Client: A methionine on a helix sits at the heart of this site, on an archaeal ACT domain protein. My binder is a 66-residue minibinder.

The target sequence is: MATISNIGELLKKMQPELRDGKFYFCSVEPSQLMSLASLLDCVLCIQREKEGLSVVFSEDAKESMETICSKKIIGPFALITLNVHSDLLAVGFLAKITAALAKEGISANAMSAYHHDHLLVPYGLKGDAMGALKALGN

The starting binder is: GPPEQEVDVVLDASPDELERKARRFAALFRALSGEDVPITVTRNADGSVVAQFGDTKRATWRKRAR

Predicted starting complex, target first:
Amino acid sequence: MATISNIGELLKKMQPELRDGKFYFCSVEPSQLMSLASLLDCVLCIQREKEGLSVVFSEDAKESMETICSKKIIGPFALITLNVHSDLLAVGFLAKITAALAKEGISANAMSAYHHDHLLVPYGLKGDAMGALKALGN
Amino acid sequence: GPPEQEVDVVLDASPDELERKARRFAALFRALSGEDVPITVTRNADGSVVAQFGDTKRATWRKRAR
């Protein structure tokens, strides 16, 4: 099932979706986790690392997060959801996607989730990223 | 004594929604804090909801006053 022909089918079924709004990335000290209690509706992802909590959040939380983040806030990013299910991914699926974006000079942060993969790309490059992804699915 | 960290969350939400948000944050704290502490979530008579995290941390969800 995880063959080259399966990768081609996954790319055709990928259905990249550009989500509304701007997203940002920062680091939060674990001691500041309590400060996120009021912002959870704006938080897309939190990942625990040795250096702290890596947080992806929507622009609605940006002002509040400026007082919480321990490091420079990075962004703005656009969020692209790949509507194909992650559990259907063949070996090399994300590699092909990130290589196609890199060929166009587009930096991407890939987040593999239980149901879908998601990409953060520089906000100003969202149109180019969507174009590259749609071309890959042809 | 008083908690070392105290957070107030003020929302225009029903007591049921305040409790759902408090329990969601409590689950997040369990998953991410790295602290093995007791967590309790209590709804008060006034509809506010308090989450206590061990002895030192507390968050309160309250309905916004008019």
């Amino acid at each position: 099932m995880a063959t080259i022909s399966n990768i081609g089918e996954l790319l055709k079924k990928m259905q990249p979706e550009l989500r509304d709004g701007k997203f940002y990335f920062c680091s939060v000290e674990p001691s500041q986790l309590m400060s996120l209690a009021s912002l959870l509706d704006c938080v897309l992802c939190i990942q625990r690392e040795k250096e702290g909590l890596s947080v992806v959040f929507s622009e609605d939380a940006k002002e509040s997060m400026e007082t919480i983040c321990s490091k420079k806030i990075i962004g703005p990013f656009a969020l692209i959801t790949l509507n194909v299910h992650s559990d259907l991914l063949a070996v090399g699926f994300l590699a092909k996607i990130t290589a196609a974006l890199a060929k166009e000079g587009i930096s991407a942060n890939a987040m593999s989730a239980y149901h879908h993969d998601h990409l953060l790309v520089p906000y100003g490059l969202k149109g180019d990223a969507m174009g590259a992804l749609k071309a890959l699915g042809n | 004594g008083p908690p070392e960290q105290e957070v107030d969350v003020v929302l225009d939400a029903s007591p049921d929604e305040l409790e759902r948000k408090a329990r969601r944050f409590a689950a997040l704290f369990r998953a991410l804090s790295g602290e093995d502490v007791p967590i309790t979530v209590t709804r008060n008579a006034d509809g506010s909801v308090v989450a206590q995290f061990g002895d030192t941390k507390r968050a309160t969800w309250r309905k916004r006053a008019r």

How do they meet?

Consultant: Every structure and outcome here is computed by structure prediction, with no binding measurements behind it. That methionine, target M34, touches binder Q5, V7, F53 and K57 on the strands, and F25 and F29 on the helix. Target L33, A37, L40 and I46 extend the nonpolar surface, and D41 and R48 supply charges.

Client: What does R24V+R58Y do?

Consultant: Predicted affinity is essentially unchanged, so the starting binder remains the parent sequence. Helix position 24 has no lasting target contact as arginine or valine, and position 58, on the fourth strand, only grazes target M34 either way. Binder Q5 loses its hydrogen bond to the backbone of target S31, at no evident net cost.

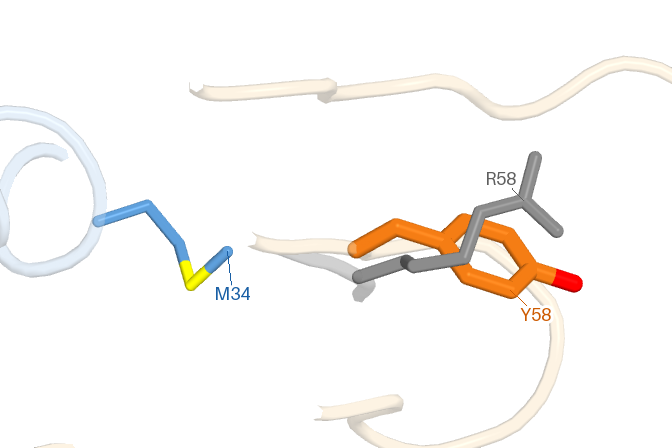
R58Y beside target M34, with the old side chain gray, the new one orange and the target's residues blue. In every panel, a dashed line is a polar contact in that particular model; only those that persist from model to model count as bonds in the text.

Client: And Q5E+S33N, in the first strand and a loop?

Consultant: This mutant ranks worse. In the parent sequence, Q5 bonds to the target S31 backbone and rests against M34, while binder S33 brushes target L33 and R48. The mutant has no reliable placement on the target, so I cannot describe new contacts or assign the loss to one replacement.

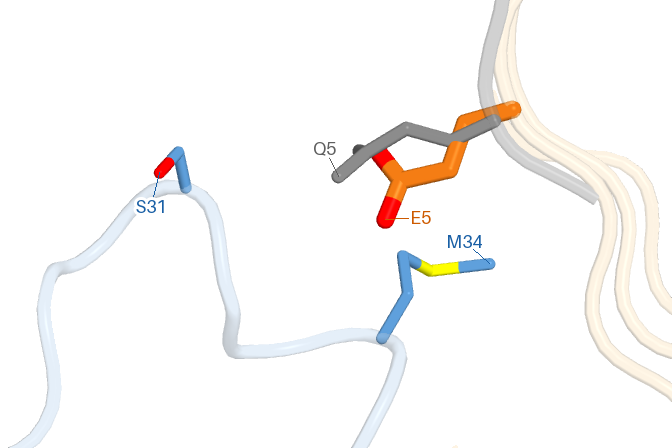
Q5E with target S31 and M34.

Client: How about L28I+L32V on the helix?

Consultant: That is a predicted gain, and both replacements enter the parent sequence. Binder L28 lies against target L40 and I46, whereas I28 only skims them. V32 keeps the leucine's contact with target I46 and adds L33. The shorter valine may let the helix settle more comfortably on this nonpolar patch, though the pair alone cannot establish that.

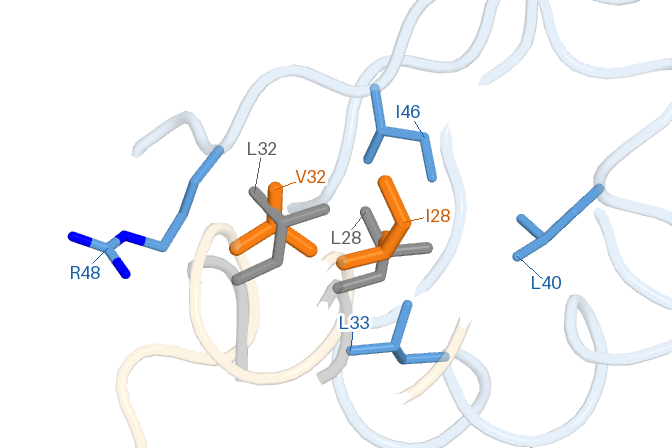
L28I and L32V among target L33, L40, I46 and R48.

Client: What happens with F25M+F53W?

Consultant: Predicted affinity is far lower. Binder F25 spans target L33, M34, A37 and L40, and F53, on the third strand, meets M34. With a flexible methionine and a bulkier tryptophan in their places, no trustworthy pose emerges. The phenyl rings may provide a shape that general hydrophobicity cannot replace, but either change could be responsible.

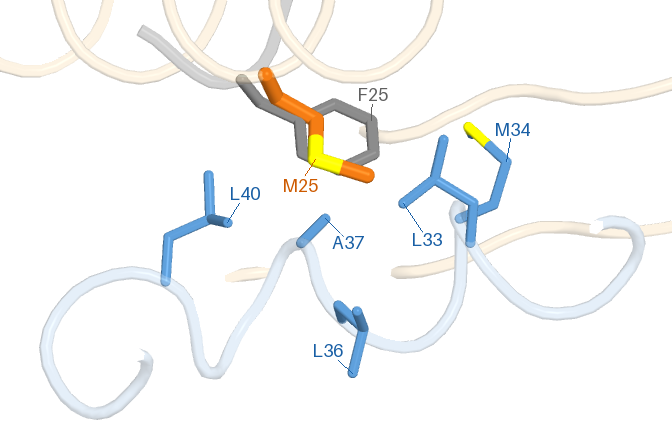
F25M with target L33, M34, L36, A37 and L40.

Client: Where does V32Y+K57M land?

Consultant: It ranks far worse. Binder V32 normally sits against target L33 and I46, and K57, on the fourth strand, against M34. The mutant's binding position is uncertain. Tyrosine might be too large for the valine's space, and methionine removes the lysine's charge, but their effects cannot be separated.

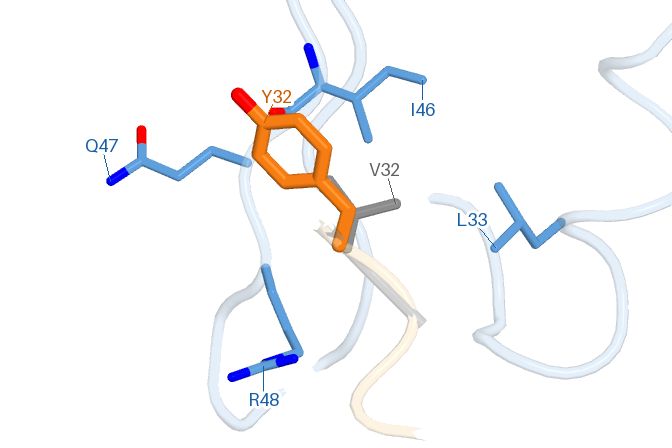
V32Y laid onto the parent sequence's pose, with target L33, I46, Q47 and R48.

Client: What about Q5R+V32L?

Consultant: The pair is predicted to weaken binding. Binder R5 keeps the glutamine's hydrogen bond to the target S31 backbone. Restoring leucine at 32 preserves contact with target I46 but gives up L33. That fits the idea that valine suits this patch better, although the added charge at position 5 may also matter.

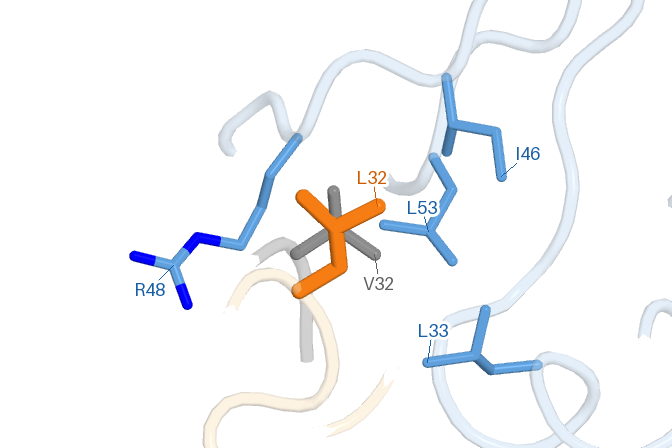
V32L with target L33, I46, R48 and L53.

Client: How does A59V, on the fourth strand, fare?

Consultant: It gives a predicted loss. Alanine hardly reaches target M34, while valine presses against both M34 and A37. However, binder W61 loses its own contact with target A37. The valine plausibly displaces its larger neighbour, so a contact gained at one position can cost another nearby.

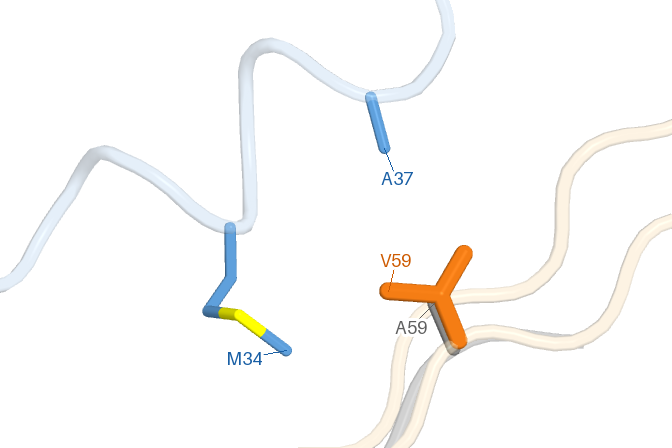
A59V beside target M34 and A37.

Client: And F25L by itself?

Consultant: The predicted loss is large. Leucine still touches target M34, A37 and L40 but no longer reaches L33, and a new contact between binder V32 and target L53 does not compensate. This single replacement isolates position 25, suggesting that the broad, flat ring covers the target helix in a way a smaller, branched side chain cannot.

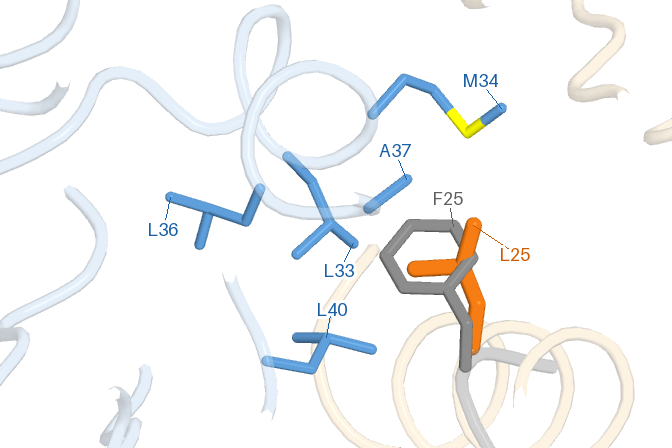
F25L among target L33, M34, L36, A37 and L40.

Client: What comes of V7G+W61N, both on strands?

Consultant: They are predicted to weaken binding greatly. In the parent sequence, V7 touches target M34 and W61 covers target A37; the mutant cannot be placed with confidence. Both replacements remove nonpolar surface, and glycine may also loosen the first strand, so the trouble could lie in the fold as well as the interface.

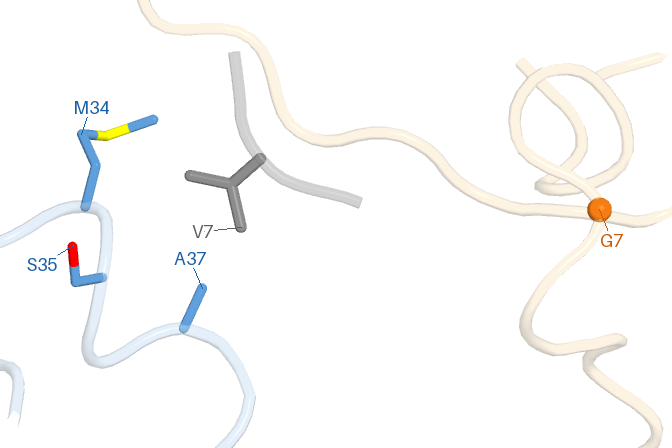
V7G laid onto the parent sequence's pose, with target M34, S35 and A37.

Client: What is the result for R24M+A31W, on the helix?

Consultant: Predicted affinity is lower. In the current parent sequence, R24 forms a salt bridge with target D41, which methionine loses. Binder A31 has no persistent contact here, while W31 leans on target R48 and makes a backbone hydrogen bond to it. Meanwhile, binder V32 trades target I46 for L53, and Q5 loses its bond to target S31. The losses seem to outweigh the additions, with neither replacement isolated.

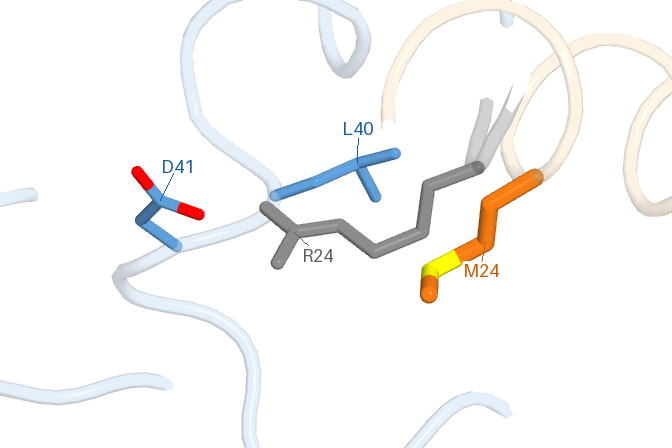
R24M with target L40 and D41.

Client: What does K57T do?

Consultant: This mutant ranks far worse than the parent sequence. Lysine and threonine both contact target M34, so the contacts do not explain the drop. Perhaps lysine's long hydrocarbon stem or its positive charge supplies something that threonine lacks.

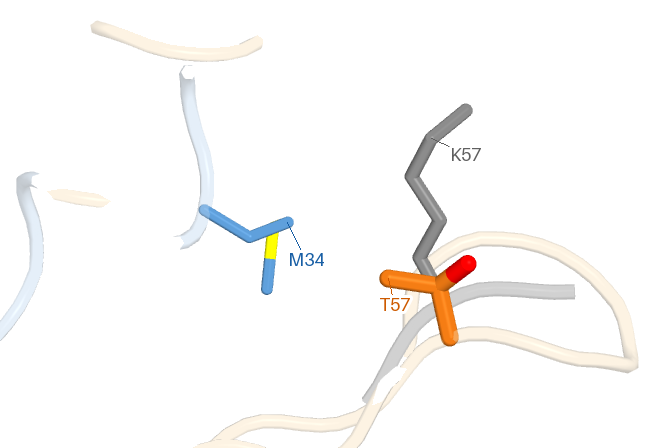
K57T beside target M34.

Client: How about F25K+F29Q?

Consultant: It brings a large predicted loss. Both binder rings lie against target L33 and M34, with F25 also reaching A37 and L40, and the mutant has no dependable pose. Charged and polar groups are costly to bury without partners, which probably makes them a poor match for this greasy surface. The share due to F29Q is unknown.

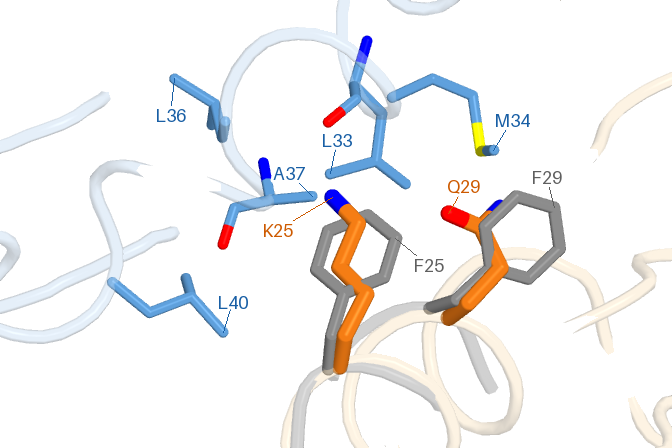
F25K and F29Q laid onto the parent sequence's pose, with target L33, M34, L36, A37 and L40.

Client: And V7D, on the first strand?

Consultant: Predicted affinity is much lower. Aspartate touches target M34 just as valine does, but it puts a negative charge against a nonpolar side chain. It also favours strands less than valine. Either effect could explain the result, and both losing nonpolar surface and unsettling the strand would fit the earlier glycine mutant too.

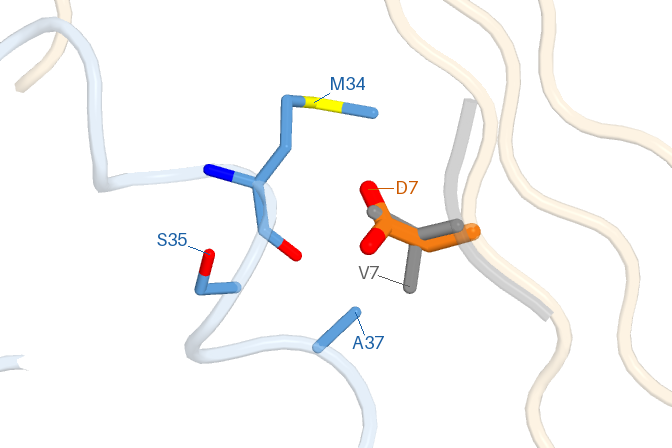
V7D with target M34, S35 and A37.

Client: Where does R23D, on the helix, land?

Consultant: It ranks better, and D23 joins the parent sequence. Neither arginine nor aspartate holds a contact with the target, so the interface offers no direct explanation. A changed charge balance on this arginine-rich binder helix is one possibility, but that is conjecture.

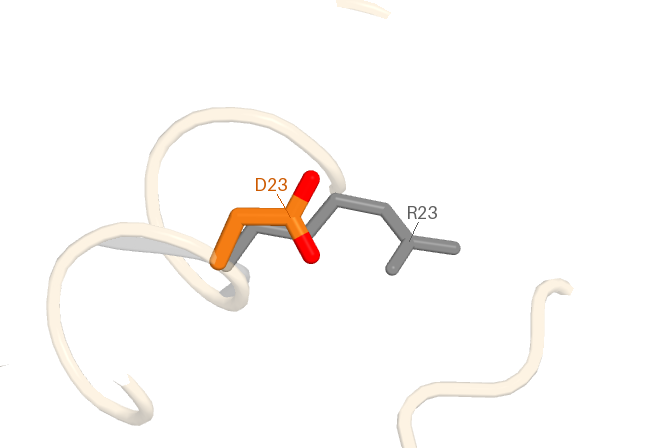
R23D, with no target residue near enough to be drawn.

Client: What happens with F29W+V32E?

Consultant: Binding is predicted to weaken sharply. W29 keeps the phenylalanine's contacts with target L33 and M34. E32 retains target I46 and gains a hydrogen bond to the R48 backbone, but loses L33, as does binder F25. The bigger ring may crowd its neighbour, or glutamate may sit badly on the nonpolar patch. Reduced contact with target L33 echoes the F25L and V32L mutants.

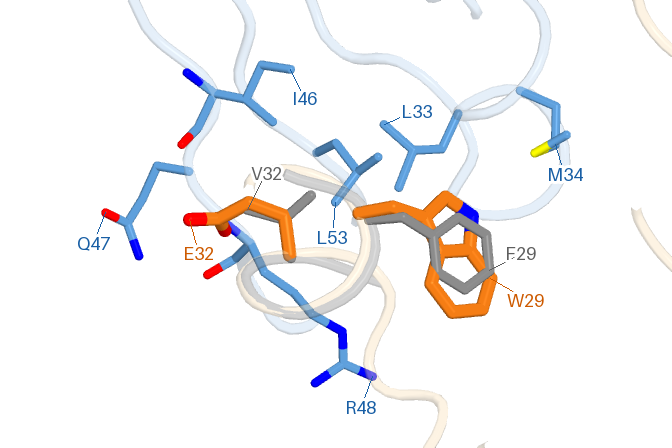
F29W and V32E among target L33, M34, I46, Q47, R48 and L53.

Client: How does K21R+A31R fare?

Consultant: The pair is predicted to strengthen binding, and both helix replacements are kept. R21 preserves the lysine's salt bridge with target D41. Where alanine has no stable contact, R31 hydrogen bonds to the target I46 backbone. Binder V32 also gains target L53, and both V32 and S33 make backbone hydrogen bonds to target R48. This may fasten the end of the helix to the target strand, though neither arginine can take sole credit.

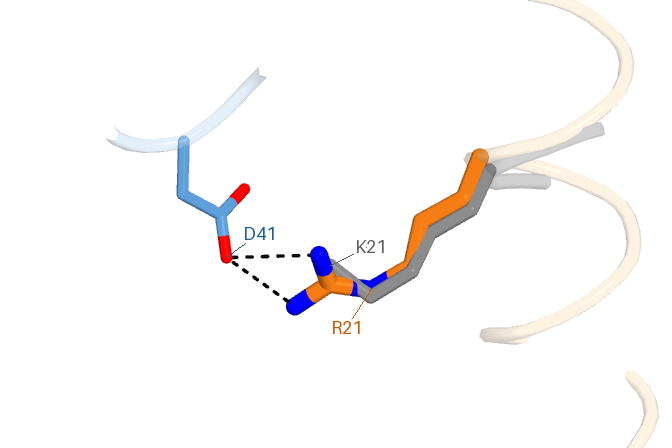
K21R beside target D41.

Client: Which design is best overall?

Consultant: The one carrying K21R+R23D+L28I+A31R+L32V. It ranks far better than the start, and its interface is predicted with confidence.

Its sequence is: GPPEQEVDVVLDASPDELERRADRFAAIFRRVSGEDVPITVTRNADGSVVAQFGDTKRATWRKRAR

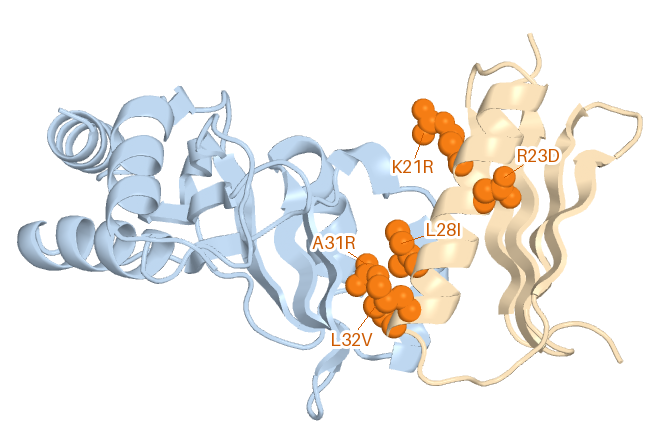
The whole final complex, with the target pale blue, the binder pale orange and the side chains that differ from the start as orange spheres.

Client: So what does this target want from a binder?

Consultant: The predictions favour a closely fitted nonpolar cover over target L33, M34, A37 and L40. On the binder helix, that means phenylalanine at 25 and, on evidence from paired replacements only, phenylalanine at 29 and a compact valine at 32. On the strands, they favour nonpolar V7 and long K57 against target M34, with a small alanine at 59 apparently leaving room for W61 on target A37. Binder V9, I28 and F53 complete the cover.

Around it, the favoured design has polar links: binder Q5 to the target S31 backbone, R21 to target D41, R31 to the target I46 backbone, and the binder backbone at 32 and 33 to target R48. Aspartate at 23 is favoured without any steady contact.

The predictions argue against shrinking F25, shortening K57 to threonine, enlarging A59, or bringing new charges onto the nonpolar centre. Above all, be wary of any new contact that costs the binder part of its hold on target L33 or A37.